# A nanobody against neutral protease 2 homolog MGYG_00813

The starting design was a 122-residue nanobody that sat against neutral protease 2 homolog MGYG_00813, from Arthroderma gypseum, mainly through its CDR2 and CDR3 loops. Every structure and binding effect described here was computed, and none was measured.

Target sequence: TSIDMQSCSNRQELQALTAALRASAQLSSMAAQAVQQNQEKYMEYFKDPQYAQTVQSRFQSVAQESSSTSGGGTTYHCTDLMNGCEQGVLAYTLPSQNEVFNCPIYYSDLPPLSNECHAQDQATTTLHELTHNPAVQEPFCEDNGYGYERATALSAEKAVQNADSYALFANGKFLPMSSMLVTQD

Starting nanobody: AVQLQASGGGFVQPGGSLRLSCAASGFTSSLLVMGWFRQAPGKEREFVSYIFRRGGSTYYEDSVKGRFTISRDNSKNTVYLQMNSLRAEDTATYYCAADIYFSPDADNYDYWGQGTQVTVSS

The predicted pose of the binder on its target:
């Protein structure tokens, strides 16, 4: 992605976004491997083996897009330049323009990276928004369901196009299961 | 499991005030957001307000904005809803809810408390 340095003049916001992109790249890269290596988790989220290549490719494209702050096909803004930060919005995307915008609560109310299963953080929120961009992969994702319960209840066709299904699958607590500490009792 | 206990409901005249409380117990360290919903007879449950635990950001449904105030005490894992200038249309069962995940549509919470009745009548 290309960070818009004008909207990212606040040092703390720039540092948060840069860290989130770095974590998104790592989580997406690991998630791409997990599509094949953890078939049980793949089936839980995406339901149908016929979409495995589409899902893996989308994770690879997100990892690529997240790996640069001065390149790629998207522009990432630290602030709400298009008045999309309605009540409760953490971040938003303009898919036709391949532009992503963080809202104030992204910085104030989300942790950088959570240690909890199915939890929400800056890294996976940024991963989620990148899936809404055609420059990452067509067709771009929509918001068919938020959170673990709704995302895992989706049909395969809806899940493969659901931004939050990617963010929850790539959650650092789940990926890869063999290398993570499980903190659930 | 997370358990939510709502209290503070009752009967009040129009223009009056009530304060609702919701205490969270159990494994609460991962809770991201807590909030209030309400359901009047014959209507769907609707969002009222919520507050984020970490930064304290608040949000209100338009019809209660300026009349209701949500607040938190993280040391007690409790949220409050101060309801002022109450109207007959505020009559409903009020539910406390919480989640480790925030949804923009504000109606998909994993943890729900028992309802507390608020009745506004002349």
């Amino acid at each position: 992605t290309s960070i818009d340095m004008q909207s990212c003049s606040n040092r703390q916001e720039l540092q948060a976004l840069t860290a989130a992109l770095r974590a998104s790249a790592q989580l997406s890269s690991m998630a791409a491997q997990a599509v094949q290596q953890n078939q049980e988790k793949y089936m839980e989220y995406f339901k149908d083996p016929q979409y495995a290549q589409t899902v893996q490719s989308r994770f690879q494209s997100v990892a690529q897009e997240s790996s640069s702050t001065s390149g790629g096909g998207t522009t990432y803004h630290c602030t709400d330049l298009m008045n999309g930060c309605e009540q409760g919005v953490l971040a938003y995307t303009l898919p036709s323009q391949n532009e992503v915008f963080n809202c104030p609560i992204y910085y104030s109310d989300l942790p950088p990276l959570s240690n909890e299963c199915h939890a929400q953080d800056q890294a996976t929120t940024t991963l989620h928004e990148l899936t809404h961009n055609p420059a990452v992969q067509e067709p771009f994702c929509e918001d068919n369901g938020y959170g673990y319960e709704r995302a895992t209840a989706l049909s395969a066709e809806k899940a493969v196009q659901n931004a939050d299904s990617y963010a929850l699958f790539a959650n650092g607590k789940f990926l890869p299961m063999s290398s993570m500490l499980v903190t659930q009792d | 499991a997370v358990q939510l206990q709502a209290s503070g409901g009752g009967f009040v005249q129009p223009g009056g005030s009530l304060r609702l409380s919701c205490a969270a117990s159990g494994f609460t360290s991962s809770l991201l957001v807590m909030g209030w919903f309400r359901q009047a007879p014959g209507k769907e449950r609707e969002f009222v307000s919520y507050i984020f635990r970490r930064g304290g950001s608040t949000y209100y449904e338009d019809s209660v904005k300026g009349r209701f105030t949500i607040s938190r005490d993280n040391s007690k894992n409790t949220v409050y809803l101060q309801m002022n200038s109450l109207r007959a249309e505020d009559t409903a069962t009020y539910y406390c809810a919480a989640d480790i995940y925030f949804s923009p549509d504000a109606d998909n919470y994993d943890y729900w408390g028992q309802g507390t009745q608020v009745t506004v009548s002349s």

With each chain numbered sequentially, rather than by an antibody scheme, the binder's CDR2 gathered around target Asp109. In CDR3, Tyr101 lay between target Gln120, Gly147 and Leu168, while the binder's Asp105 and Asp107 formed salt bridges with target Arg150. CDR1 reached target Glu116 and Leu110. Each mutant was compared with its parent, the best design up to that point.

## Arg54Leu and Pro104Arg

The first mutant combined Arg54Leu in CDR2 with Pro104Arg in CDR3, and it was far inferior by the score. In the parent, Arg54 had rested against target Asp109, Leu110 and Pro111, and binder Pro104 against target Tyr146. The mutant could not be placed reliably on the target, so neither substitution could be singled out.

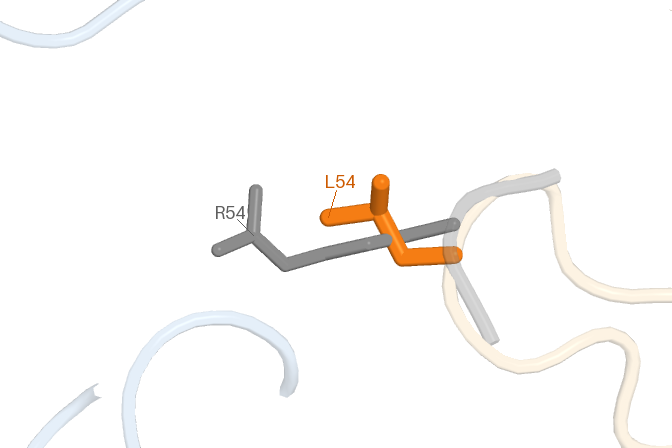
Arg54Leu, with the old binder laid onto the new pose, the old side chain gray and the new one orange; target residues, blue in close-ups, were too distant to draw. Each close-up shows one of several predicted models, with close polar atoms joined by dashes; the text goes by what most predictions agree on, which may be fewer bonds.

## Asp99Asn and Asn108Asp

Asp99Asn with Asn108Asp, both in CDR3, was predicted to diminish binding sharply. Binder Asp99 had made no lasting target contact, whereas Asn108 had hydrogen-bonded to target Arg150 and the Tyr146 backbone. No dependable pose emerged. Aspartate lacks asparagine's side-chain hydrogen-bond donor, which may have mattered, but the change at 99 could equally have disturbed the loop.

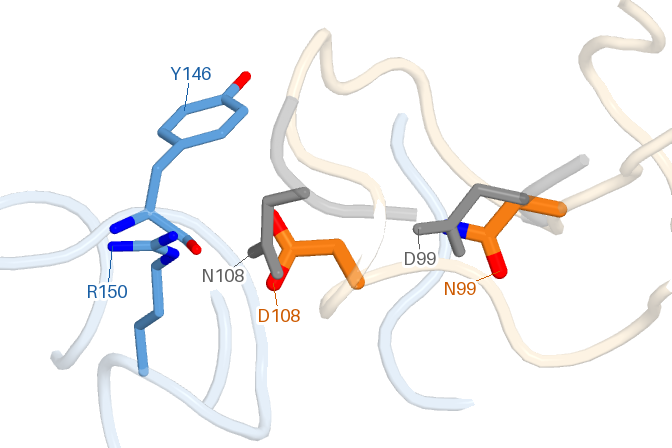
Asn108Asp and Asp99Asn, with target Tyr146 and Arg150.

## Ser57Arg and Ser103Trp

Pairing Ser57Arg in CDR2 with Ser103Trp in CDR3 gave a mutant far inferior by the score. Binder Ser57 had hydrogen-bonded to target Asp109, and binder Ser103 had touched target Tyr146. Much larger side chains may have crowded the interface, although the mutant's placement was too uncertain to show it.

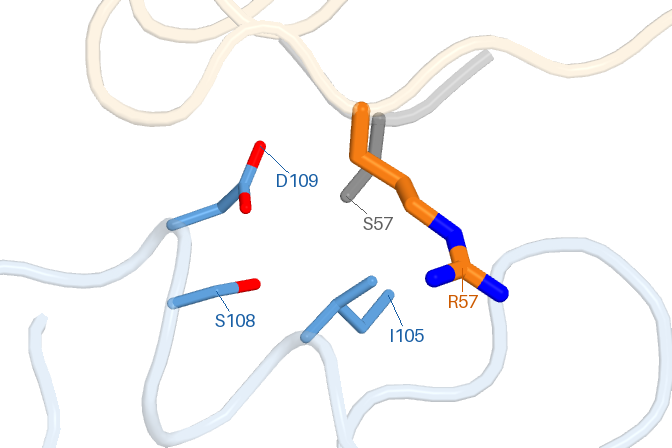
Ser57Arg beside target Ile105, Ser108 and Asp109.

## Tyr59Val and Tyr101Leu

Tyr59Val and Tyr101Leu together were predicted to diminish binding greatly. In CDR2, Tyr59 had leaned on target Gln87 and Ile105. In CDR3, Tyr101 had fitted against target Ala119, Gln120, Gly147 and Leu168 and hydrogen-bonded to Asp164. The smaller aliphatic replacements offered neither a broad ring nor a hydroxyl, and no convincing complex was found.

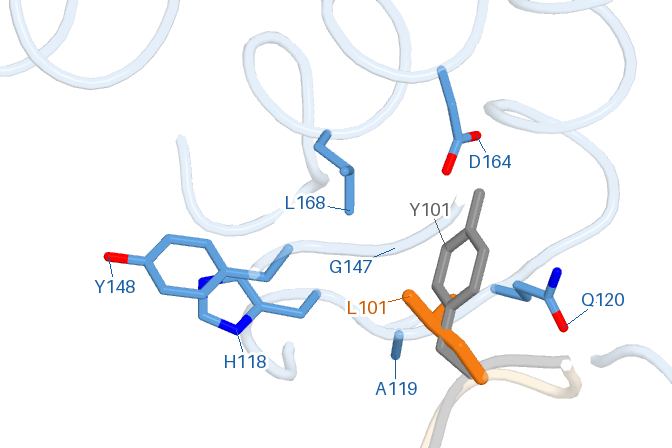
Tyr101Leu among target Gln120, Gly147, Asp164 and Leu168.

## Arg54Phe

Arg54Phe alone was inferior by the score. The ring kept arginine's contacts with target Asp109 and Pro111 but lost Leu110. Binder Ser29 and Ser30 gained hydrogen bonds to target Glu116, while CDR3 lost packing against target His118, Ala119 and Asp164. A rigid ring may have fitted less well than a flexible chain and shifted the nanobody.

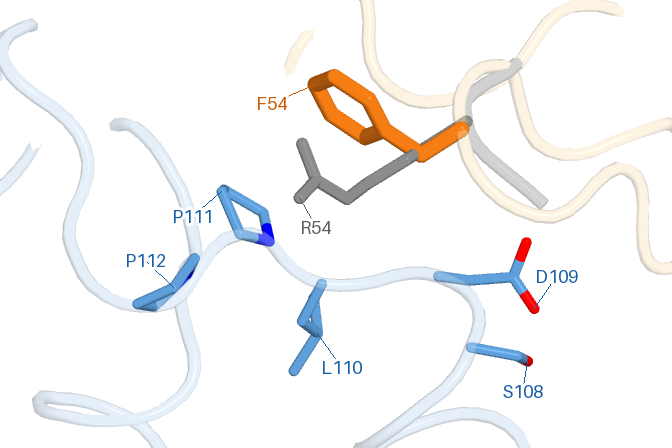
Arg54Phe beside target Asp109, Leu110 and Pro111.

## Gly56Arg and Tyr101Phe

The mutant carrying Gly56Arg and Tyr101Phe was far inferior by the score. The backbone of CDR2 Gly56 had hydrogen-bonded to target Asp109, and phenylalanine at binder position 101 lacked the hydroxyl that could bond to target Asp164. Either a strained turn or the missing hydroxyl could have been responsible, and there was no trustworthy pose to inspect.

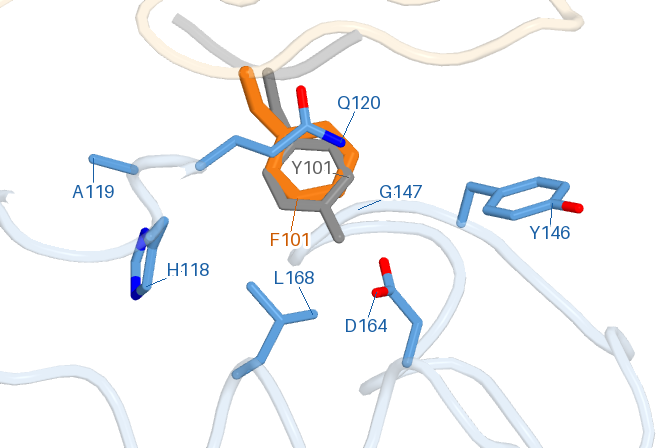
Tyr101Phe among target Gln120, Tyr146, Asp164 and Leu168.

## Arg54Leu and Pro104Lys

Arg54Leu with Pro104Lys left predicted binding about unchanged, so the starting design remained the parent. Leucine covered target Asp109, Leu110 and Pro111 as arginine had, suggesting that this patch did not require a positive charge. Binder Lys104 gave up proline's contact with target Tyr146 and only grazed Gln87. The first mutant had differed from this one only by arginine at 104, which implicated that residue in its poor result, though the contacts did not explain why.

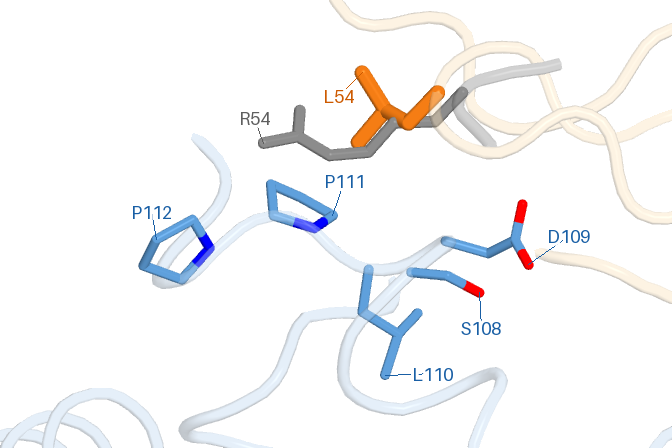
Arg54Leu beside target Asp109, Leu110 and Pro111.

## Ile100Lys

Ile100Lys in CDR3 was predicted to boost binding, and this mutant became the parent. Isoleucine had simply rested on target His118. Lysine kept that contact, reached Ala119, formed a salt bridge with Glu116 and hydrogen-bonded to the Cys117 backbone, while its own backbone paired with that of target Gln120. Some CDR3 packing was lost nearby, including that of binder Phe102 on target Leu90. A long side chain with a polar tip apparently used bonding partners that isoleucine could not.

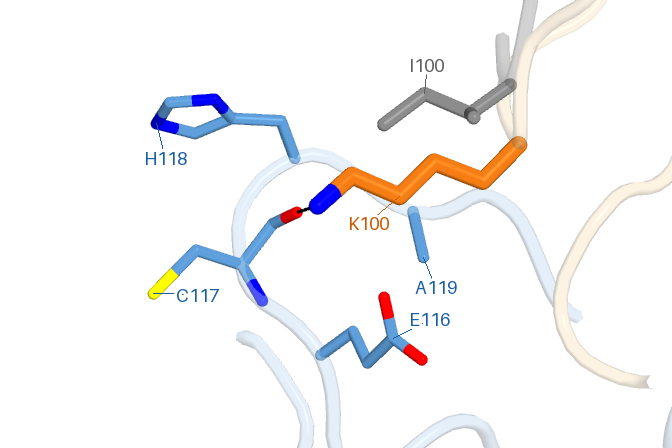
Ile100Lys beside target Glu116, Cys117, His118 and Ala119.

## Phe102Val and Asn108Glu

Phe102Val with Asn108Glu, both in CDR3, was superior by the score, and both substitutions were carried forward. Valine lost the ring's contact with target Gly88 but preserved the backbone hydrogen bond to Gln120. In this parent, binder Asn108 had bonded to the backbone of target Tyr146 and Glu149. Glutamate instead bonded to the backbone of Tyr148, Glu149 and Arg150, and lay against Gly147 and Glu149.

Consecutive backbone NH groups can cradle a carboxylate, a plausible source of the gain, although neither substitution was tested alone. The earlier aspartate at 108 may have been too short, or may have suffered from its pairing with Asp99Asn.

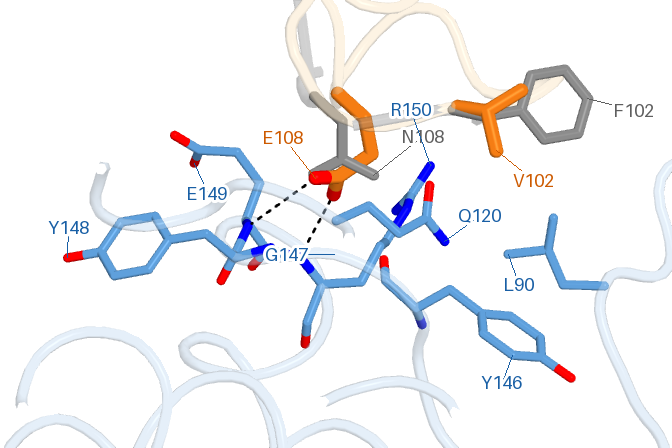
Asn108Glu and Phe102Val, with target Leu90, Gln120 and Tyr146 through Arg150.

## Leu32His

Leu32His in CDR1 was predicted to diminish binding severely. Leucine had only brushed target Asp109, Leu110, Pro111 and Gln120, yet the mutant had no reliable pose. Such light contacts did not explain so large an effect. Perhaps a polar ring was poorly tolerated in a spot that helped support the binder's loops.

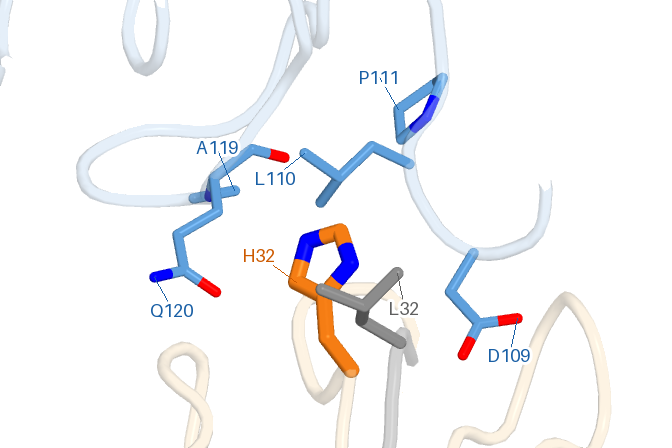
Leu32His near target Asp109, Leu110, Pro111 and Gln120.

## Lys100Gln

Lys100Gln was about level with the parent by the score, and lysine stayed. Glutamine lost the salt bridge to target Glu116 and the packing on His118, but retained the Ala119 contact and the bonds to the Cys117 and Gln120 backbones. This suggested that lysine's advantage over isoleucine owed more to hydrogen bonding than to charge.

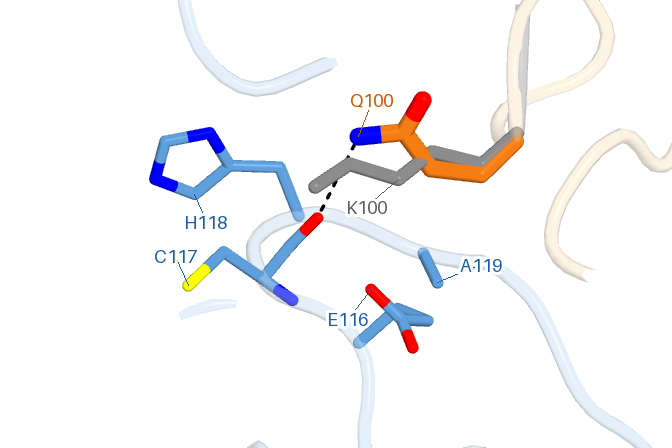
Lys100Gln beside target Glu116, Cys117, His118 and Ala119.

## Arg54Trp and Tyr101His

Combining Arg54Trp with Tyr101His proved far inferior by the score. In the parent, Tyr101 had hydrogen-bonded to target Asp164 and the Gly147 backbone. Histidine may have been too short to do the same, or tryptophan too bulky for arginine's place against target Asp109 through Pro111. The mutant's position was too doubtful to decide between them.

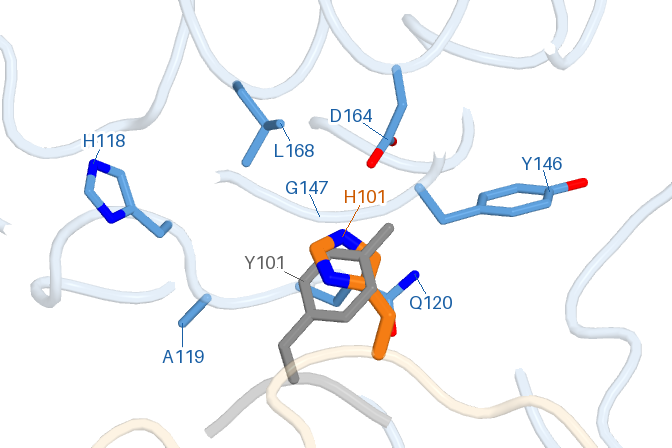
Tyr101His among target Gln120, Gly147, Asp164 and Leu168.

## Arg54Leu and Pro104Lys

Arg54Leu and Pro104Lys, now made in the parent carrying Lys100, Val102 and Glu108, were predicted to boost binding and were both kept. Leucine again took over arginine's contacts with target Asp109, Leu110 and Pro111. Binder position 104 had no steady partner before or after, and binder Ser30 regained a hydrogen bond to target Glu116. These small changes did not clearly explain the gain. The same pair had been neutral in the starting design, so its value depended on the rest of CDR3.

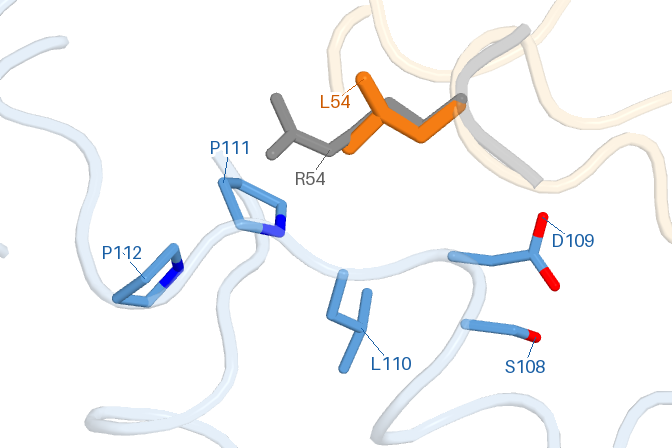
Arg54Leu alongside target Ser108 through Pro112.

## Asp105Trp and Asp107Asn

Asp105Trp with Asp107Asn in CDR3 made little difference to predicted binding, and the parent stood. The aspartates' salt bridges to target Arg150 disappeared, with tryptophan lying against that arginine and asparagine against target Glu149. Elsewhere, binder Phe27 reached target Asp185, while binder Leu54 lost target Leu110 and Pro111. New packing may have offset the lost charge pairs, or those pairs may have contributed little.

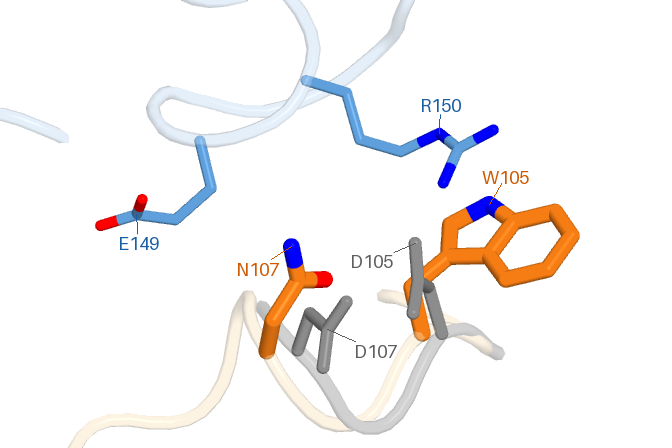
Asp105Trp and Asp107Asn beside target Glu149 and Arg150.

## Ser57His

By the score, Ser57His in CDR2 roughly tied with the parent, and it was not adopted. Histidine exchanged serine's hydrogen bonds with target Asp109 for packing on target Ile105, and the backbone of binder Thr58 gained a bond to target Gln87. The trade appeared to be an even one.

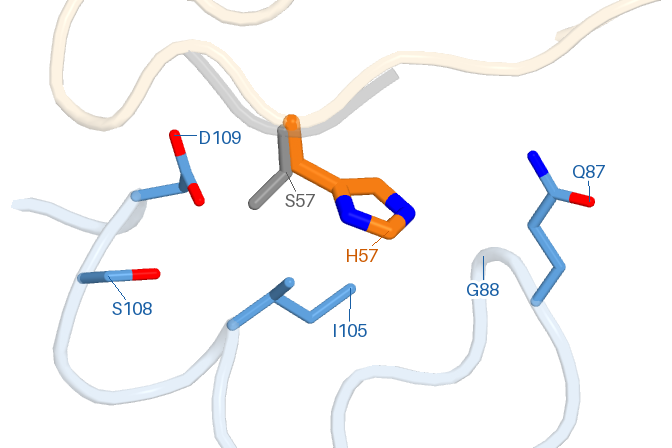
Ser57His near target Gln87, Ile105 and Asp109.

## Leu54Phe

Leu54Phe was slightly inferior by the score, so leucine remained. Where leucine had settled against target Asp109, Leu110 and Pro111, the ring only skimmed target Ser108 and Asp109. As with Arg54Phe, an aromatic side chain seemed a poorer match for this patch.

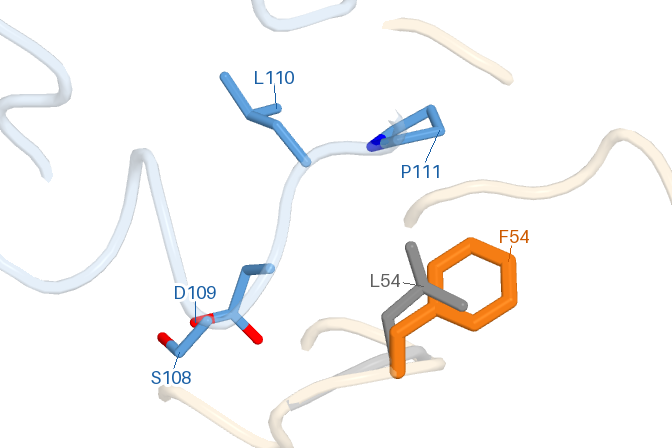
Leu54Phe beside target Ser108, Asp109, Leu110 and Pro111.

## The final design and what the target favored

The best design carried Arg54Leu, Ile100Lys, Phe102Val, Pro104Lys and Asn108Glu. It was far superior to the start by the score, although its interface was predicted with only moderate confidence.

Final nanobody: AVQLQASGGGFVQPGGSLRLSCAASGFTSSLLVMGWFRQAPGKEREFVSYIFRLGGSTYYEDSVKGRFTISRDNSKNTVYLQMNSLRAEDTATYYCAADKYVSKDADEYDYWGQGTQVTVSS

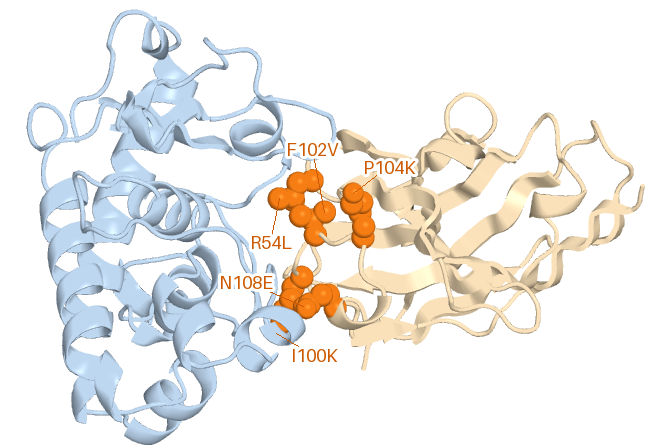
The whole final complex, with the target pale blue, the binder pale orange and the side chains that differ from the start as orange spheres.

The predictions favored a CDR3 that hydrogen-bonded to the target's backbone. That meant a long donor, lysine or glutamine, at binder position 100 for target Cys117, and glutamate at 108, introduced together with valine at 102, for target Tyr148 through Arg150. Binder Tyr101 supplied both packing and a bond to target Asp164. Every mutant that replaced it fared far worse, though each also carried another substitution. The salt bridges to target Glu116 and Arg150 appeared replaceable.

In CDR2, the predictions favored keeping Gly55 and Gly56 bonded to target Asp109, with serine or histidine at 57. Leucine at binder position 54, paired with lysine at 104, suited the surface around target Leu110 and Pro111. The clearest choices to avoid in the binder were histidine at 32, phenylalanine at 54 and, at least in the starting design with Leu54, arginine at 104. Bulky residues at 56 and 103, and arginine at 57, remained suspect, having been tried only in pairs that were predicted to diminish binding.